User: What is the target?

Reply: It is a PadR family transcriptional regulator from an Acidobacteriota bacterium.

User: Here are the sequences. Where does this minibinder sit?

Target: MGIRIRLSHPTLAILDALLAHPAQWHHGYAISLQTSIPSGTLYPILMRLDKRGWLETRWENSVPQGRPRRHLYRLTGAGREWAREELRAAQQREFWKPAASQA

Starting binder: MMEKYLKELVEAFVKLDEKEFKKAVKKLAKYKPEKVETLEKIFQFLKETKDEKFREKILKQYLIGELVEGFGSSYAQEFLKKNQ

The predicted pose of the binder on its target:
Amino acid sequence: MGIRIRLSHPTLAILDALLAHPAQWHHGYAISLQTSIPSGTLYPILMRLDKRGWLETRWENSVPQGRPRRHLYRLTGAGREWAREELRAAQQREFWKPAASQA
Amino acid sequence: MMEKYLKELVEAFVKLDEKEFKKAVKKLAKYKPEKVETLEKIFQFLKETKDEKFREKILKQYLIGELVEGFGSSYAQEFLKKNQ
Repeated sequence: MGIRIRLSHPTLAILDALLAHPAQWHHGYAISLQTSIPSGTLYPILMRLDKRGWLETRWENSVPQGRPRRHLYRLTGAGREWAREELRAAQQREFWKPAASQA
Repeated sequence: MMEKYLKELVEAFVKLDEKEFKKAVKKLAKYKPEKVETLEKIFQFLKETKDEKFREKILKQYLIGELVEGFGSSYAQEFLKKNQ
């Protein structure tokens, strides 16, 4: 029997935010601001997605002297496909409403 | 003074030494108490991770990113440059 582990509301919110602009690289502050999810909840989710191969990360390439390089995130191609299915499944269960329909 | 505690924190992460981690975090909490939970969550994730390559990523990217952005650490910035 394949038991599907349902994603938490914060995880669904993060996936929805990343899928809104899937080719863009996002820093953690931007994700936190957009989703209202604090860092202590956000970063464990990002690390789990990364470990599973659904998130890719990088440092900013060049920044003005004196500003720290930021750690950036986006979903991998496999991560985008997986995230879309998870959000669709959650929407069908009425556990999640897409950000576009919530606007 | 905060830089000394940040160095102690990084050493605790590298050694995976929970007693030293708690000691360093308690000292850092005087400066940025709001960052304590994030550091604790990163340390816990590191403890639970067995894959050495991902452990290195947690240290070099997630931890160092938090120290640079959250604490403004010159030590962490230098560590990042050496471990690109």

Reply: Mainly through its third and fourth helices, it covers a helical stretch of the target from Ser39 to Lys51, strands bearing Thr57, Trp59, His71 and Tyr73, and nearby loops. All structures and binding effects here are computed, and none is measured.

User: Starting from that parent sequence, what does Tyr62→Phe/Leu80→Ala do to the binder?

Reply: It is predicted to be strongly deleterious. In helix 4, Phe62 stays against the target's Met47, His71 and Tyr73 but lacks the hydroxyl that hydrogen-bonds to Asp50. In helix 5, Ala80 still meets the target's Trp59, with a smaller side chain. Either loss could matter.

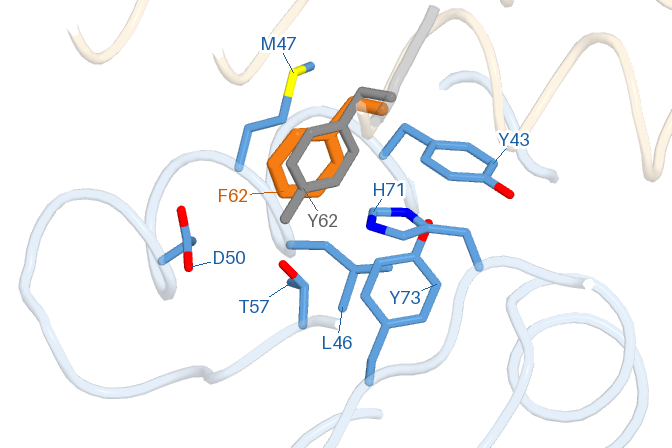
Tyr62→Phe near the target's Met47, Asp50, His71 and Tyr73, with the old side chain gray, the new orange and target residues blue. Dashes in these pictures mark polar contacts in a single prediction; the text counts only contacts that most of the models share.

User: And Lys41→Leu/Phe45→Leu?

Reply: This design underperforms badly in silico. In the parent sequence, these helix 3 residues cover the target's helix, Lys41 at Gly40 and Pro44, and Phe45 at Met47 and Arg48. The variant cannot be placed reliably, so its contacts are unknown.

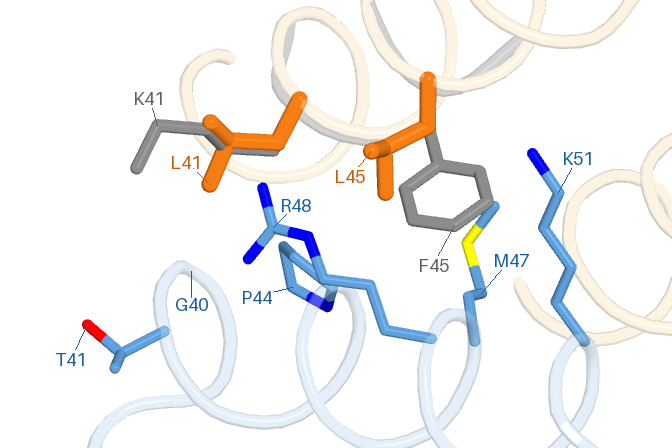
Lys41→Leu/Phe45→Leu beside the target's Gly40, Pro44, Met47 and Arg48.

User: What about Phe45→His/Leu80→Ile?

Reply: The modelled interaction gets much weaker, and its geometry is uncertain. Histidine is smaller and more polar than phenylalanine, so it may suit the target's Met47 less, though reshaping the side chain beside Trp59 could also contribute.

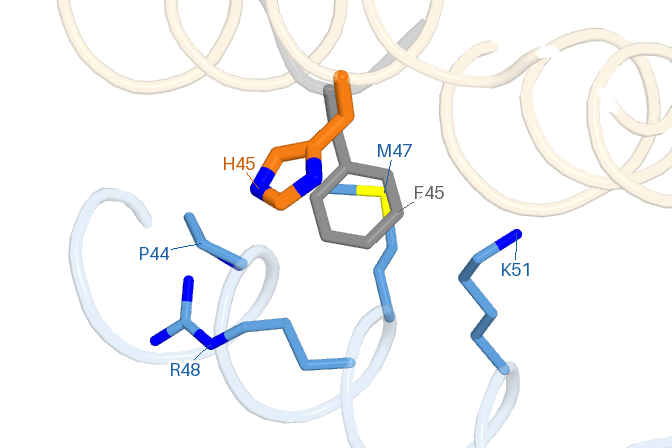
Phe45→His with the target's Pro44, Met47, Arg48 and Lys51.

User: How does Gln61→Met/Val68→Thr fare?

Reply: It is computed to be unfavorable. In helix 4, Met61 touches the target's Thr57, Arg58, Trp59 and His71 and bonds to His71 through its backbone, but loses glutamine's side-chain hydrogen bonds to Thr57 and His71. Thr68 brings a polar group to the target's nonpolar Pro68. Both changes plausibly fit less well.

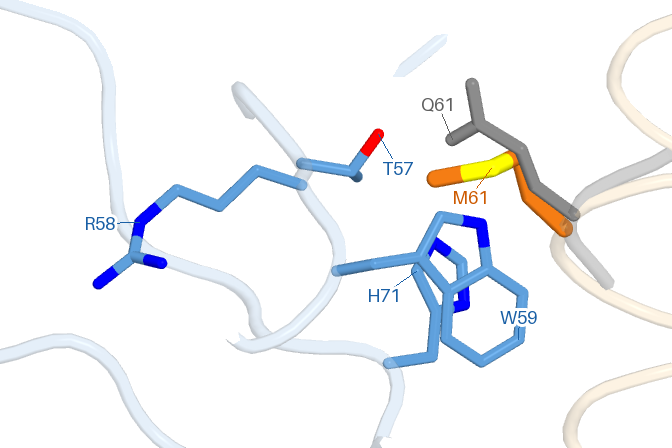
Gln61→Met against the target's Thr57, Arg58, Trp59 and His71.

User: What happens with Lys41→Ile/Tyr62→Asp?

Reply: The prediction is severely deleterious, with no dependable binding geometry. Asp62 removes the binder's ring and would put a negative charge near the target's Asp50. Repulsion is plausible, but its effect cannot be separated from that of Ile41.

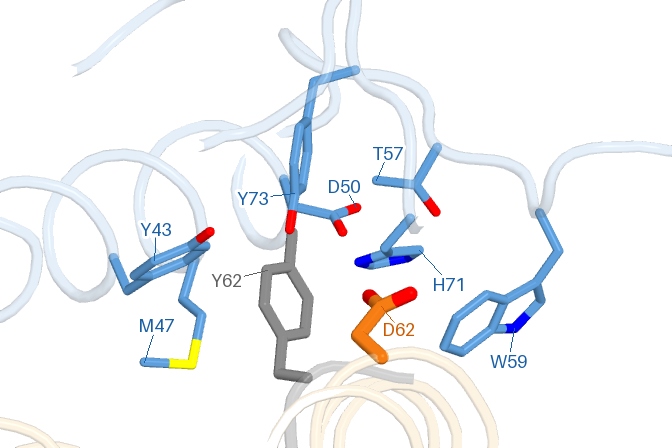
Tyr62→Asp overlaid on the parent pose, near the target's Met47, Asp50 and Tyr73.

User: And Tyr62→Arg/Leu80→Glu?

Reply: It underperforms by a wide margin in silico and finds no convincing placement. Arginine could in principle pair with the target's Asp50, but both mutations introduce charge where the binder met hydrophobic surface, at the target's Met47 and Trp59.

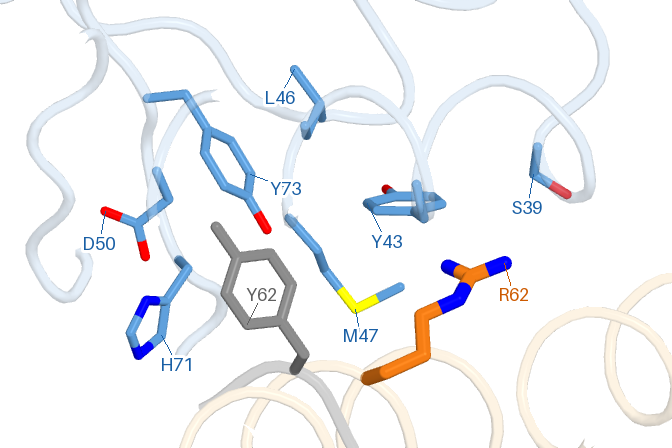
Tyr62→Arg among the target's Tyr43, Met47, Asp50 and Tyr73.

User: What does Glu48→Ser/Gln61→Asp do?

Reply: It greatly weakens the modelled interaction and leaves the pose unresolved. The binder's Glu48, in helix 3, has no lasting target contact, so suspicion falls on Asp61, which may be too short for glutamine's bonds to the target's Thr57 and His71.

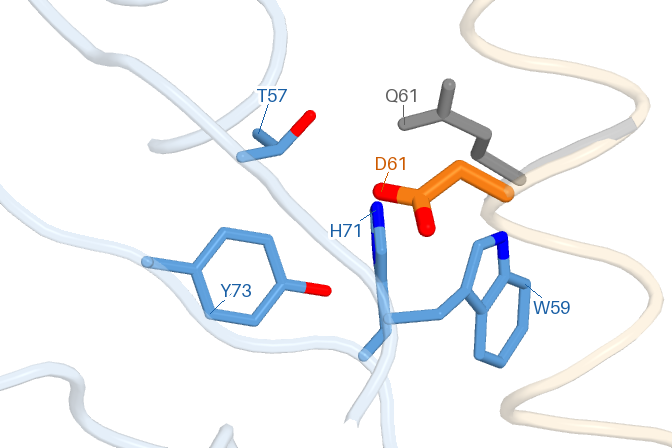
Gln61→Asp overlaid on the parent pose, beside the target's Thr57 and His71.

User: How about Lys60→Glu/Glu66→Phe?

Reply: This pair is predicted to be beneficial and becomes the parent sequence. Both sit in helix 4. Position 60 only grazes the target's Trp59 before and after, whereas Phe66 rests against the target's Tyr43, where glutamate had no stable contact. The binder also gains hydrogen bonds from Thr38 to the target's Ser39, Gln61's backbone to His71, and Glu69 to Tyr29's backbone. The aromatic contact is a likely contributor, although neither mutation is tested alone.

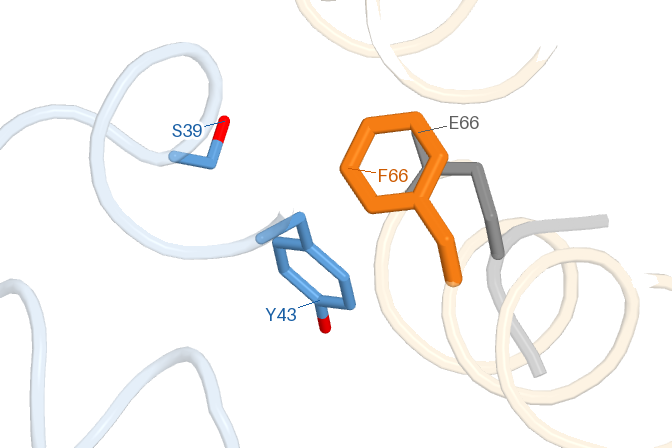
Glu66→Phe next to the target's Ser39 and Tyr43.

User: On that parent sequence, what does Tyr62→Phe/Leu80→Met do?

Reply: It is computed to be highly unfavorable, and no trustworthy pose emerges. The binder again loses the hydroxyl that bonds to the target's Asp50. That fits a role for this bond, but both Phe62 designs also alter Leu80.

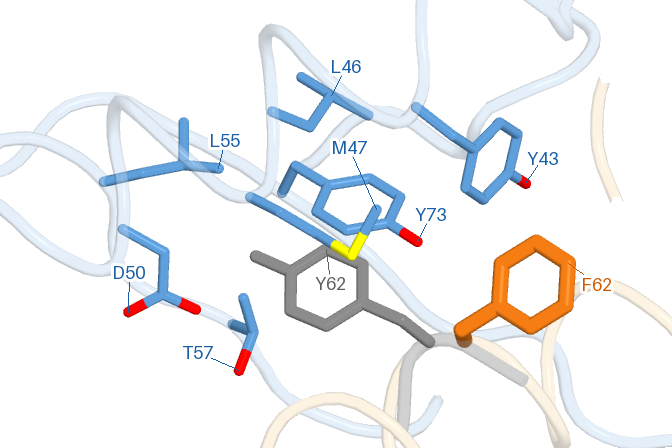
Tyr62→Phe overlaid on the parent pose, among the target's Tyr43, Leu46, Met47, Asp50 and Tyr73.

User: And Thr38→Ile/Phe45→Leu?

Reply: The modelled interaction becomes far weaker. In helix 3, Ile38 touches the target's Gly40 but cannot make threonine's hydrogen bonds to Ser39 and the Gly40 backbone. Leu45 keeps the target's Met47 and trades Arg48 for Lys51. The binder's Ile58 also leaves Met47, suggesting a wider disturbance.

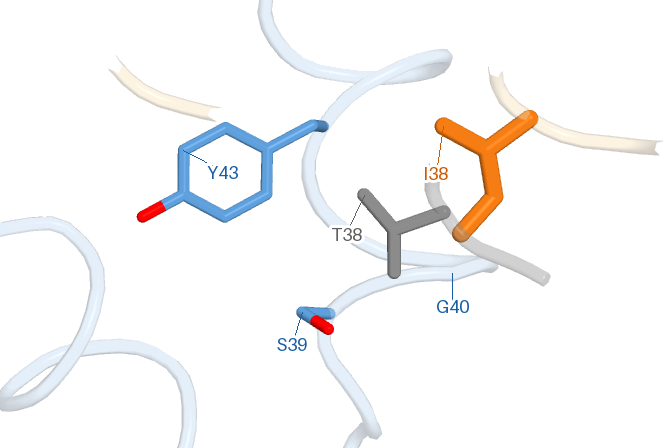
Thr38→Ile beside the target's Ser39, Gly40 and Tyr43.

User: What comes of Ile58→Trp/Glu69→Gln?

Reply: A strongly deleterious effect is predicted, without a reliable pose. In helix 4, tryptophan may crowd the space where Ile58 meets the target's Met47. Removing the charge from the binder's Glu69 may also weaken its hydrogen bonds to the target's His27 and Tyr29 backbone.

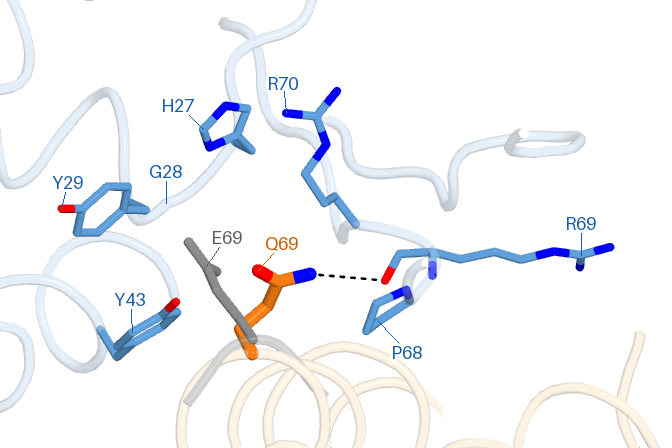
Glu69→Gln near the target's His27, Gly28 and Tyr29.

User: How does Phe45→Val/Glu69→Leu compare?

Reply: It heavily underperforms the parent sequence in silico. Val45 retains the target's Met47 but no longer reaches Arg48. Leu69 loses the hydrogen bonds to the target's His27 and Tyr29 and lies against Tyr43 instead. New contacts elsewhere, including the binder's Thr49 bonding to the target's Lys51, apparently do not compensate.

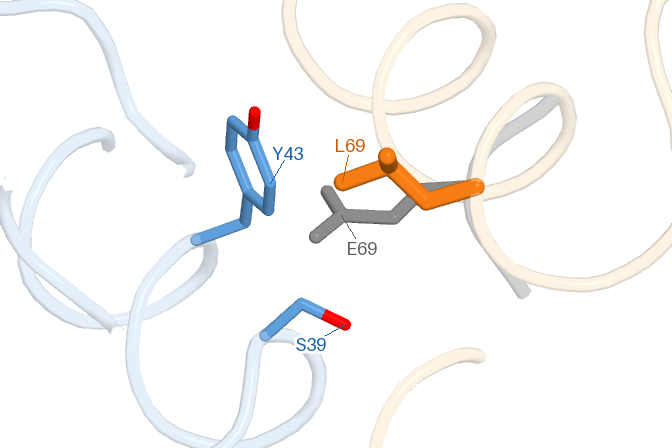
Glu69→Leu near the target's Ser39 and Tyr43, with the parent binder overlaid on the new pose.

User: And Phe54→Lys/Gln61→His?

Reply: This combination is computed to be very unfavorable, and its placement is unclear. In helix 4, Phe54 lies along the target's Asp50 and Lys51, where lysine would lose the flat surface and approach another positive charge. The binder's His61 may not reproduce glutamine's bonding geometry.

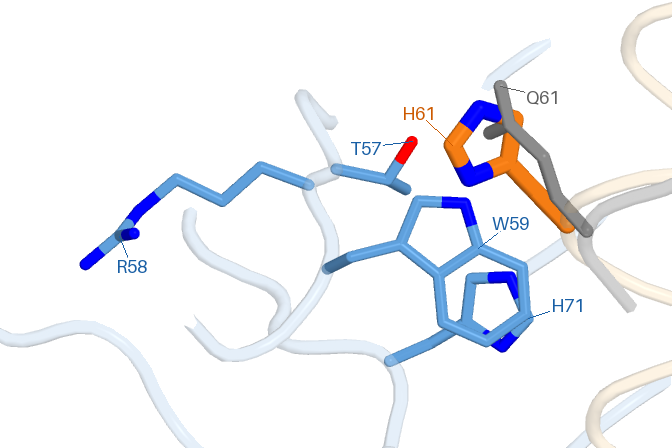
Gln61→His with the target's Thr57, Trp59 and His71.

User: What about Gln44→Lys/Val68→Ile?

Reply: The modelled interaction gets stronger, and this becomes the parent sequence. Position 44, in helix 3, has no persistent target contact either way. Ile68 keeps the target's Pro68 and also reaches Trp59, while the binder's Gln61 loses its backbone bond to His71. Better hydrophobic filling is a reasonable inference, though Lys44 could act indirectly.

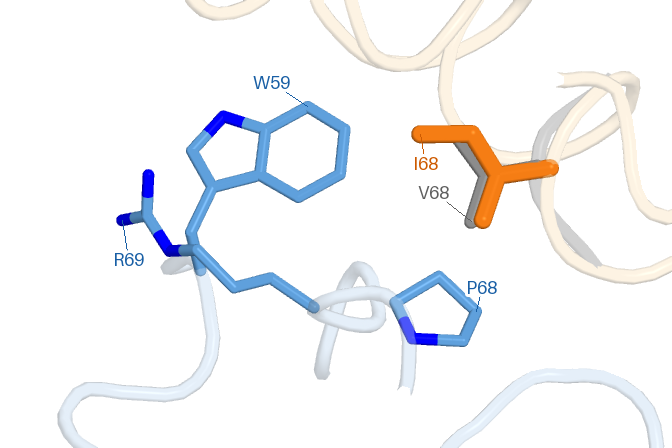
Val68→Ile with the target's Trp59, Pro68 and Arg69.

User: From there, what does Ile42→Thr/Ile64→Gln do?

Reply: It is predicted to be sharply deleterious, with no credible pose. Ile42 in helix 3 contacts the target's Tyr43 and Met47, and Ile64 in helix 4 contacts its Trp59. Polar replacements probably suit these hydrophobic surfaces poorly.

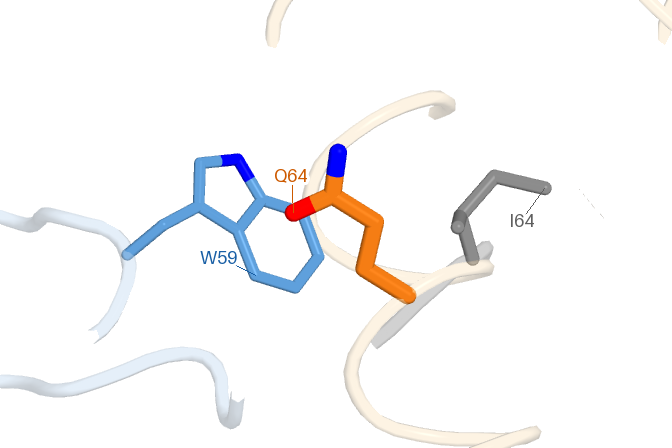
Ile64→Gln overlaid on the parent pose, beside the target's Trp59.

User: And Thr38→Ile/Gln77→Phe?

Reply: The design falls far below the parent sequence in silico. Ile38 stays beside the target's Ser39 and Gly40 but again loses threonine's hydrogen bonds. Phe77, in helix 5, touches the target's Pro68 as glutamine did. The binder's Glu69 also loses its bond to His27. Both Ile38 designs point to the missing hydroxyl, without isolating it.

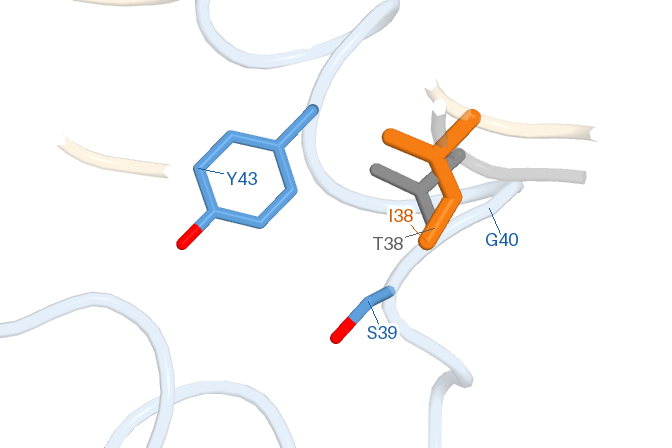
Thr38→Ile against the target's Ser39, Gly40 and Tyr43.

User: Which design is best overall?

Reply: The one carrying Gln44→Lys/Lys60→Glu/Glu66→Phe/Val68→Ile. It far outperforms the start in silico, and its interface is predicted with confidence.

Final binder: MMEKYLKELVEAFVKLDEKEFKKAVKKLAKYKPEKVETLEKIFKFLKETKDEKFREKILEQYLIGFLIEGFGSSYAQEFLKKNQ

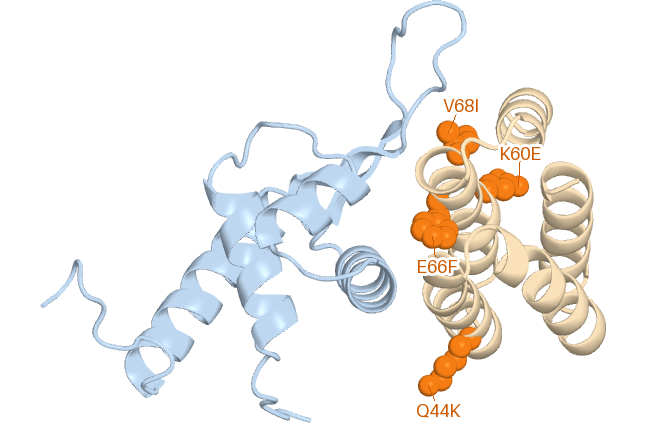
The final complex, with the target pale blue, the binder pale orange and side chains that differ from the start as orange spheres.

User: What does this target want from a binder?

Reply: The predictions favor hydrophobic cover with well-placed polar groups. The binder's Ile42, Phe45, Ile58 and Tyr62 surround the target's Met47, and Phe54 lies along Asp50 and Lys51. An aromatic at binder position 66 meets the target's Tyr43, while aliphatic side chains at 64, 68 and 80 cover Trp59.

For polar contacts, they favor hydroxyls at binder positions 38 and 62, bonding to the target's Ser39/Gly40 and Asp50 respectively. The binder's Gln61 bonds to the target's Thr57 and His71, and its Glu69 to His27 and Tyr29. The binder's Lys57, never varied, forms a salt bridge with the target's Asp50.

The predictions disfavor removing those hydrogen-bonding groups, shrinking the binder's Phe45, or putting polar or charged side chains at its hydrophobic contacts. Because every design pairs mutations, each single-position preference remains an inference.